Researcher: The target is a cyanobacterial protein with an antitoxin Xre/MbcA/ParS-like toxin-binding domain. The site combines hydrophobic helix surfaces with more polar loops, and the binder is a nanobody.

Target sequence: MVLLKAVRRAGEELGLKPQEIDQAIGKRARYSSSERLPKGNNRNFVRQMKVQIQSSMDPHTQQMMIASVLRLHRSLSALVGGDITLMRHWMATANRHTGGVPREQLQDPGQLVKLVQYLDAMRGRP

Starting nanobody: QVQLVESGGGLVQPGGSLRLSCVDSRSIAIASDMNWYRQAPGKERELVAALTIDGRTDYADSVKGRFTISRDNAKNTVYLQMRDLKPEDTAVYYCNLDFLGSVDSLPWGQGTQVTVSS

In silico complex, binder last:
């Protein structure tokens, strides 16, 4: 899927680990090592867990998250002239206008929208 | 880690002019809202001039028409051109960069003293 590759690339430039961007878009949930696995064919169990977690996010919400991460990346990149170091710094640093750490806020749909709205407003957009 | 160095202050007669400079050690001014503040003895720090990342300016009423904020991105420098200086402009002047709301500590430098006296 072209959008999935694009959003993972955007996440990398924003300083997210692969697991963090996948979690934000509903592609992967963290697998606990304390979870007991059936003996024998545990590869199928792990595959089923990944599929269930991936499908648990509403498809509409998933599309909104993907679009919002791509918009966040585009808006932040435009503001900092494509400087990836500045983008990662902004994402990782607590923010008095957005009310949290953008890298953490990205995981929540409502807070992600707030990040996008803030960055668009800093560009002078309605 | 952002360090700001203000300069250009001094002693000037009423009606005189000064140009303050603010140099940004990490070159983030291009992506920041930029502000000049001043603080007179015994008073709170007050906003004097602002320049948004998209180029809009705003000024305190007391300096409007006399002060001009600008930037030179090639030199990573923000300027405050002050004209028609008055005794009430006497203060320590500070620049401040607001990098898209980041709470990075230490946006304040040492400041530069402007003294307007006859």
């Amino acid at each position: 899927m072209v959008l999935l590759k694009a959003v993972r690339r955007a996440g990398e430039e924003l300083g997210l680990k692969p697991q963090e961007i996948d979690q934000a878009i509903g592609k992967r949930a963290r697998y606990s090592s304390s979870e007991r696995l059936p003996k024998g064919n545990n590869r199928n169990f792990v595959r089923q867990m990944k599929v269930q977690i991936q499908s648990s996010m509403d498809p509409h919400t998933q599309q909104m998250m993907i679009a919002s991460v791509l918009r966040l990346h585009r808006s932040l990149s435009a503001l900092v002239g494509g400087d990836i170091t500045l983008m990662r710094h902004w994402m990782a640093t607590a923010n008095r206008h957005t009310g949290g750490v953008p890298r953490e806020q990205l995981q929540d749909p409502g807070q992600l929208v707030k990040l996008v709205q803030y960055l668009d407003a800093m560009r002078g957009r309605p | 880690q952002v360090q700001l160095v203000e300069s250009g202050g001094g002693l000037v007669q009423p009606g005189g002019s000064l140009r303050l400079s603010c140099v940004d050690s990490r070159s983030i001014a291009i992506a920041s809202d930029m502000n000049w503040y001043r603080q007179a003895p015994g008073k709170e720090r007050e906003l004097v001039a602002a320049l948004t990342i998209d180029g809009r300016t705003d000024y305190a009423d007391s300096v409007k028409g006399r002060f001009t904020i600008s930037r030179d991105n090639a030199k990573n420098t923000v300027y405050l051109q002050m004209r028609d200086l008055k005794p009430e402009d006497t203060a320590v002047y500070y620049c401040n960069l607001d990098f898209l709301g980041s709470v990075d500590s230490l946006p304040w430098g040492q400041g530069t003293q402007v003294t307007v006296s006859s």

Modeller: Structures and outcomes here all come from computed predictions of the interface, with nothing measured in a lab. Numbering runs sequentially along each chain, without an antibody scheme. Swaps are always in the nanobody, and their contact partners are target residues.

Researcher: Take F99W and L100Y, in CDR3. F99 lies against the target's V80, L86, H89 and W90. L100 meets L79, W90 and M122, with backbone hydrogen bonds to W90, N95 and Y118. What happens?

Modeller: Predicted binding is weaker than at the start. The mutant has no reliable placement, though two larger rings may crowd this hydrophobic patch.

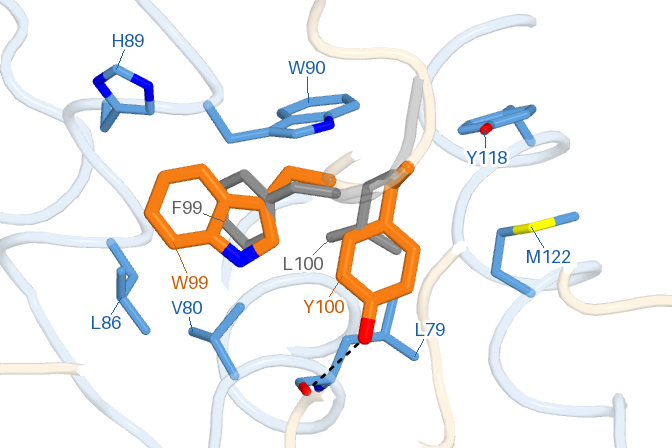
L100Y and F99W near target L79, V80, W90 and M122, with old side chains gray, new ones orange and target residues blue. The close-ups each come from a single predicted structure, whose polar contacts are dashed; the description keeps to bonds found in a majority of the models.

Researcher: What about F99Y, G101Y and V103Y? G101's backbone bonds to the target's R96 and Y118. V103 pairs backbones with A94 and rests against A94, N95 and R96.

Modeller: That ranks lower, with an uncertain pose. Three tyrosines may be too bulky for a loop lying so close to the target.

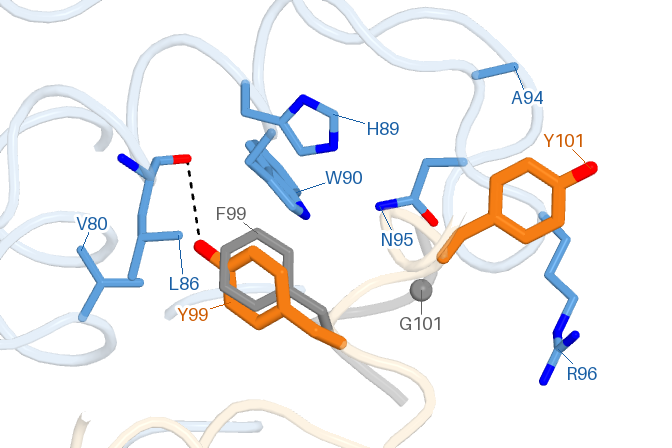
G101Y and F99Y near target V80, W90 and R96.

Researcher: And R26H, D54N and L100F? R26 in CDR1 grazes the target's H89, D54 in CDR2 grazes R123, and L100 sits against W90.

Modeller: It is predicted to bind worse. No dependable structure emerges, but L100F is a plausible cause, since it alters the most engaged residue.

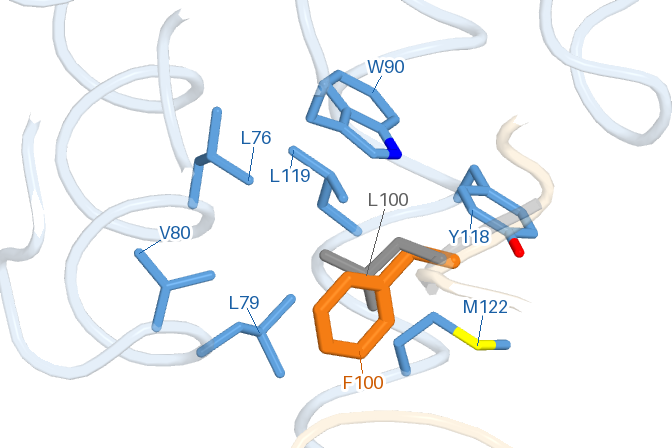
L100F among target L76, L79, W90 and M122.

Researcher: How do A31Y, F99E and L100I fare? A31 in CDR1 touches the target's V80, and the other two flank W90.

Modeller: They are predicted to destabilize the complex. The pose is unresolved, although a charged glutamate would probably suit those hydrophobic neighbours poorly.

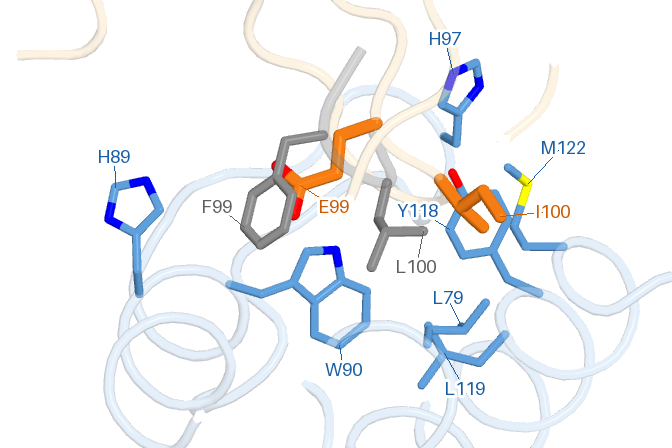
L100I and F99E laid onto the earlier pose, near target L79, H89 and W90.

Researcher: Consider D98Y, S102L and D104L. D98 forms a salt bridge with the target's R96, S102 touches T93 and bonds to R96, and D104 hydrogen-bonds to H89.

Modeller: Predicted binding is weaker, and the placement is unclear. Perhaps this partly polar edge disfavors so much hydrophobic bulk.

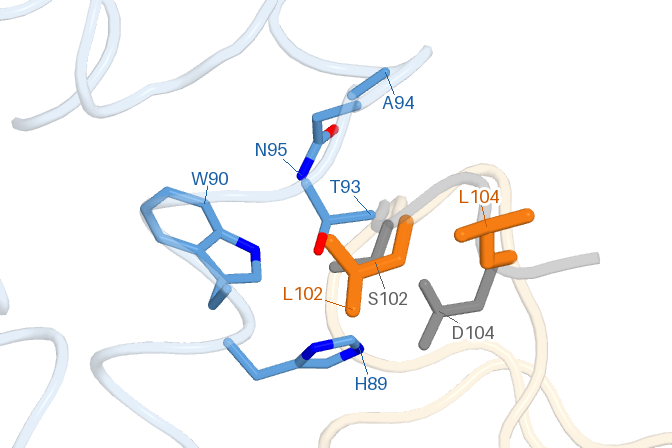
S102L and D104L near target H89, T93 and A94.

Researcher: What of F99N and L100V, again the pair against the target's W90?

Modeller: The mutant ranks lower, without a trustworthy pose. A polar asparagine and a shorter valine would likely cover less hydrophobic surface.

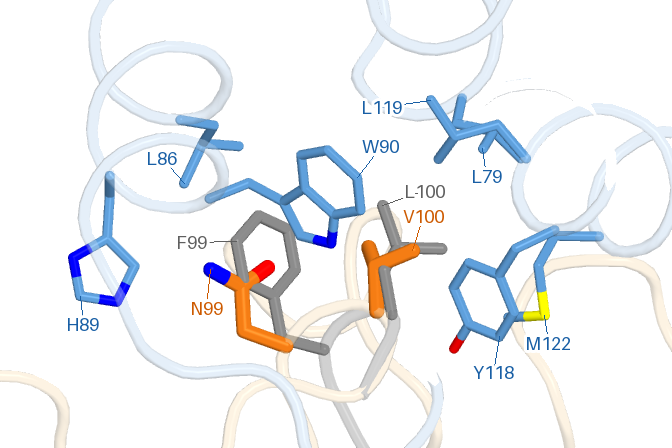
L100V and F99N near target L79, L86 and W90.

Researcher: How about F99L and S105P? F99 spans the target's V80, L86, H89 and W90, while S105 has no consistent partner.

Modeller: Predicted binding is much stronger, making this the best design so far. The pose shifts: L99 meets L86, P105 brushes H89, the nanobody's V2 reaches V80 and L86, and A31 moves from V80 to M122. S102 loses its bond to R96, and V103 leaves N95. Leucine may let the loop seat better, or proline may stiffen it.

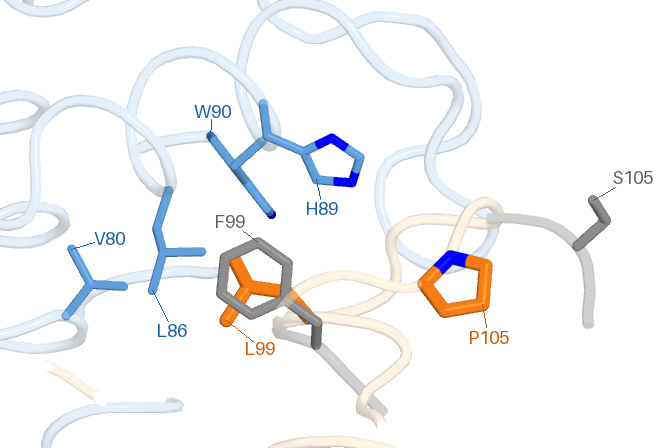
F99L and S105P near target V80, L86, H89 and W90.

Researcher: Building on that, what do A31L, D98K and D104S do? A31 now touches the target's M122, D98 pairs with R96, and D104 contacts H89.

Modeller: They are predicted to boost binding, and all carry forward. L31 meets L79, while S104 keeps a backbone bond to H89 and touches T93. K98 has no lasting partner, so that salt bridge appears dispensable. The nanobody's I28 gains L86, and I53 gains M122 and a backbone bond to R125, while V2 disengages and S102 stops resting against T93. Broader hydrophobic coverage may explain the gain.

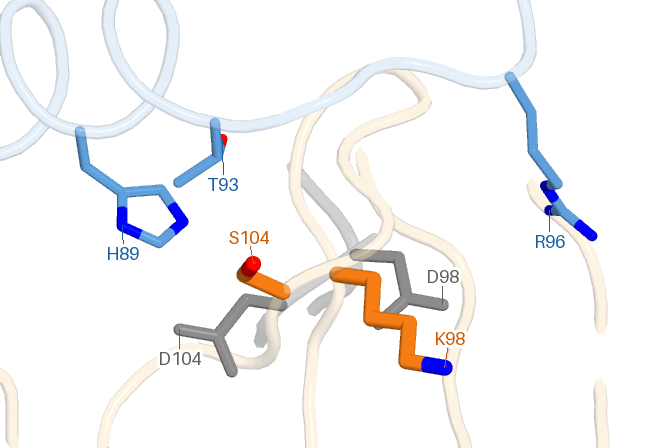
D104S and D98K near target H89, T93 and R96.

Researcher: And I53T, D54F and L99F? I53 holds the target's M122 and R125, D54 skims R125, and L99 now meets V80, L86 and W90.

Modeller: That is predicted to bind far worse than the best design so far. F99 regains its original contacts and V2 returns to L86, but T53 only brushes R125 and F54 finds no partner. Losing I53's hold may matter, as may restoring the ring at 99.

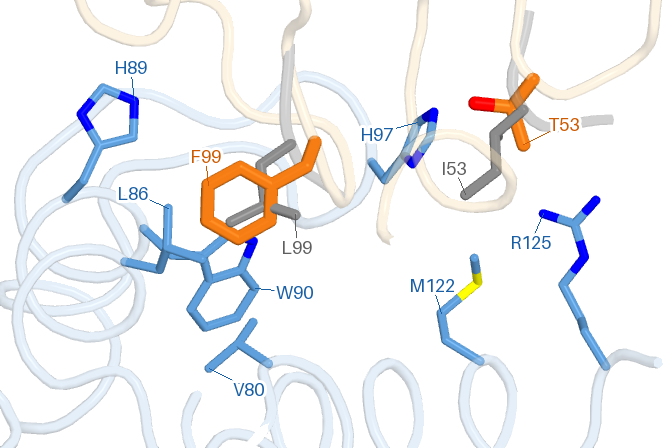
L99F and I53T near target V80, W90, M122 and R125.

Researcher: What about L99V, G101D and P105S? L99 covers the target's V80, L86 and W90, G101 pairs backbones with R96, and P105 grazes H89.

Modeller: The mutant ranks far lower. D101 adds a salt bridge to R96, a hydrogen bond to Y118 and contact with H97, and S105 still grazes H89. However, V99 keeps only L86, and I53 loses M122 and R125. The polar gains apparently cannot offset those losses.

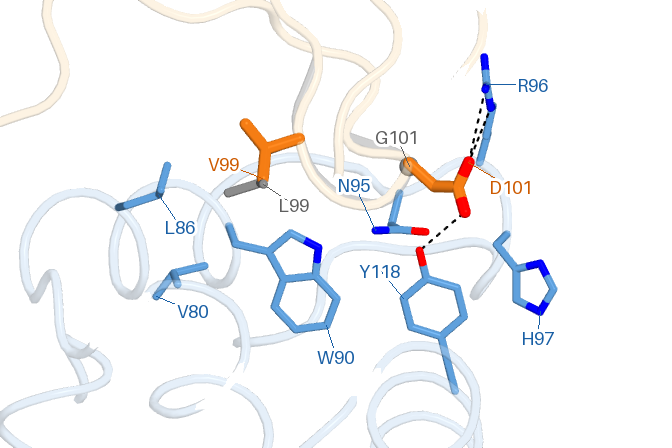
G101D and L99V near target L86, W90, R96 and Y118.

Researcher: Take D54W, G101S and V103L. D54 skims the target's R125, while G101 and V103 pair backbones with R96 and A94.

Modeller: Predicted binding is much weaker. The placement is too uncertain to explain why, though larger side chains might disturb the backbone pairing.

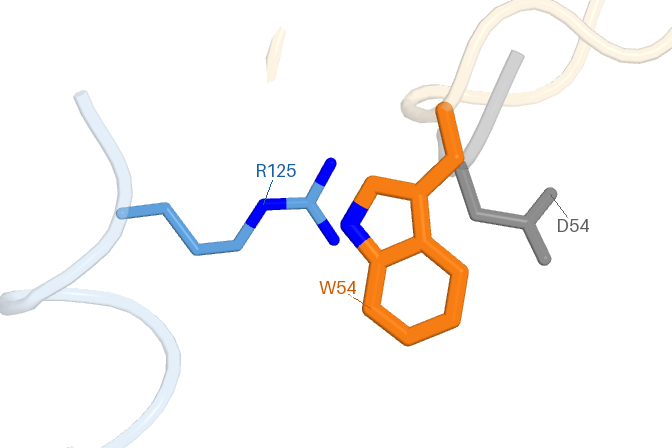
D54W laid onto the earlier pose, beside target R125.

Researcher: How do R26Q, L99V and G101Y compare? R26 now rests against the target's L86, L99 against V80, L86 and W90, and G101 bonds to R96.

Modeller: They are predicted to diminish binding sharply, leaving no credible pose. Shortening 99 while enlarging 101 may again spoil the fit.

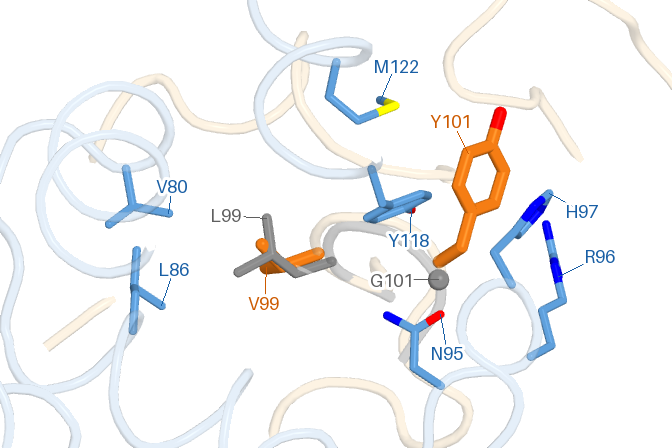
G101Y and L99V near target V80, L86 and R96.

Researcher: What of A29V, I30S and M34L, in CDR1? I30 grazes the target's P126, and the others have no regular contact.

Modeller: This mutant is predicted to bind better and becomes the best design so far. S30 makes a backbone hydrogen bond to R125, while V29 and L34 still lack partners. The bond may help, or the other swaps may shape the loop.

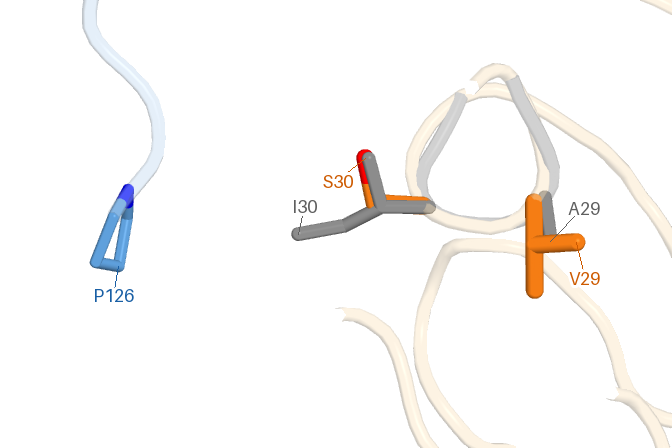
I30S and A29V near target P126.

Researcher: And D33Y, I53Y and V103F on that design? D33 forms a salt bridge with the target's R96, I53 holds M122 and R125, and V103 lies along A94.

Modeller: They are predicted to destabilize the complex greatly. No convincing pose remains, but removing a charge pair while adding three rings could disrupt the fit.

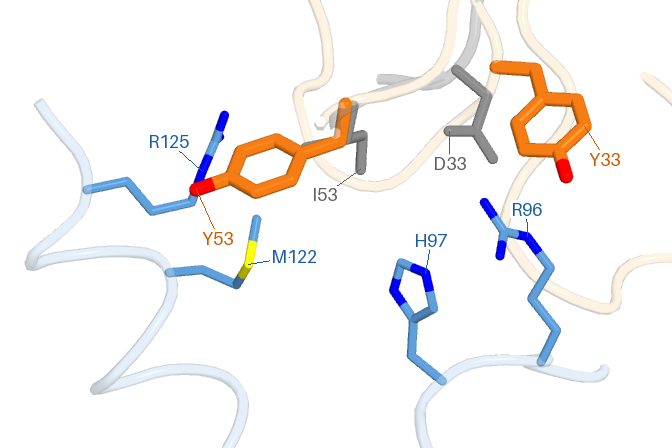
I53Y and D33Y laid onto the earlier pose, near target R96, M122 and R125.

Researcher: Consider T52E and G101Y. T52 in CDR2 brushes the target's R96, and G101 pairs with its backbone.

Modeller: That ranks lower. E52 still only brushes R96. Y101 keeps the backbone bond and lies against R96, H97 and M122, but I53 loses M122 and R125, and L100 loses L79. The ring may displace its neighbours.

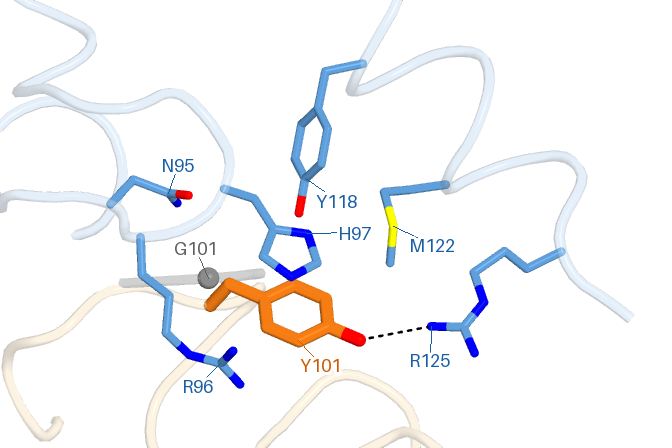
G101Y near target R96, H97 and M122.

Researcher: What about L100A and S102D? L100 meets the target's L79, W90 and M122, and S102 hydrogen-bonds to T93.

Modeller: Predicted binding is far weaker, with no settled placement. Alanine probably leaves a hydrophobic gap, though the new charge could contribute.

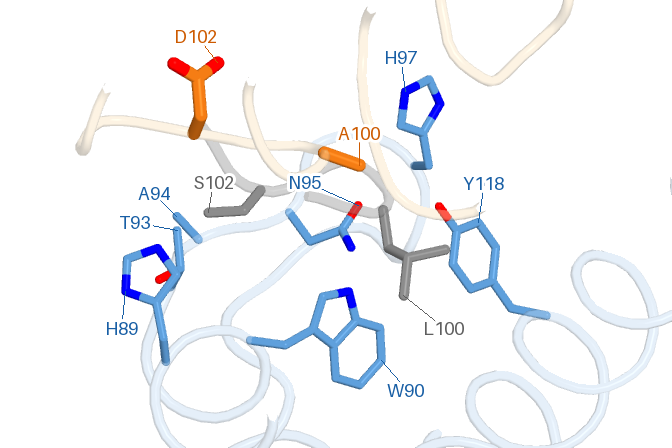
L100A and S102D near target W90, T93 and Y118.

Researcher: How do S30F, I53M and L100I fare? S30 and I53 make backbone bonds to the target's R125, and I53 and L100 both touch M122.

Modeller: The mutant is predicted to bind worse. M53 keeps M122, but it and F30 both lose R125. I100 retains leucine's hydrophobic partners and touches Y118, but loses its backbone bond there. The missing hydrogen bonds may account for the drop.

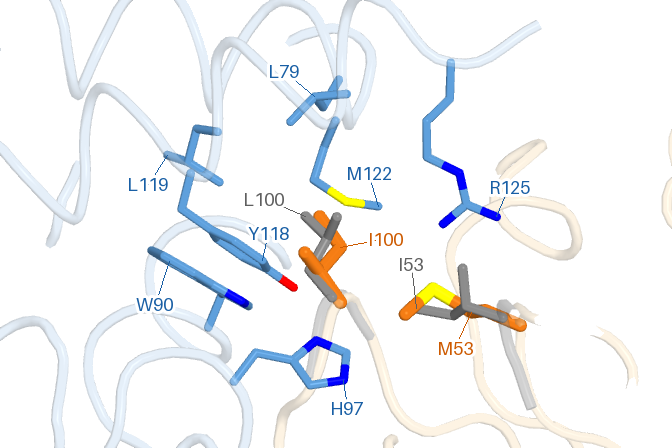
L100I and I53M near target W90, Y118, M122 and R125.

Researcher: Which design is best overall?

Modeller: The one combining A29V, I30S, A31L, M34L, D98K, F99L, D104S and S105P. It ranks far higher than the start, with a confidently predicted interface.

Final nanobody: QVQLVESGGGLVQPGGSLRLSCVDSRSIVSLSDLNWYRQAPGKERELVAALTIDGRTDYADSVKGRFTISRDNAKNTVYLQMRDLKPEDTAVYYCNLKLLGSVSPLPWGQGTQVTVSS

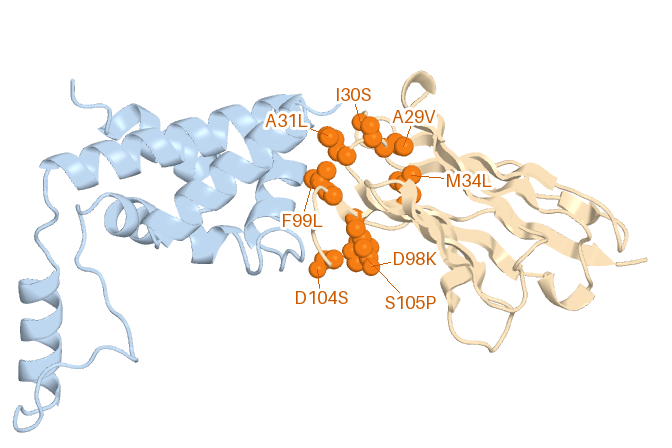
The final complex, with the target pale blue, the nanobody pale orange and side chains that differ from the start as orange spheres.

Researcher: So what does this target want from a binder?

Modeller: Every mutant combines swaps, so preferences at single positions are inferences. The predictions favor leucines at nanobody positions 99 and 100, covering the target's L79, V80, L86, W90 and M122. Aliphatic I28, L31, I53 and L106 extend that coverage.

They also favor glycine at 101 and valine at 103, pairing backbones with the target's R96 and A94, and small serines at 102 and 104 beside T93 and H89. Proline at 105 may steady that loop. D33 supplies a salt bridge to R96, while S30 and I53 bond to R125 through the backbone.

They disfavor aromatic, shorter or polar replacements for the two central leucines, any side chain tried at 101, and new contacts gained at the cost of I53's hold on the target's M122 and R125.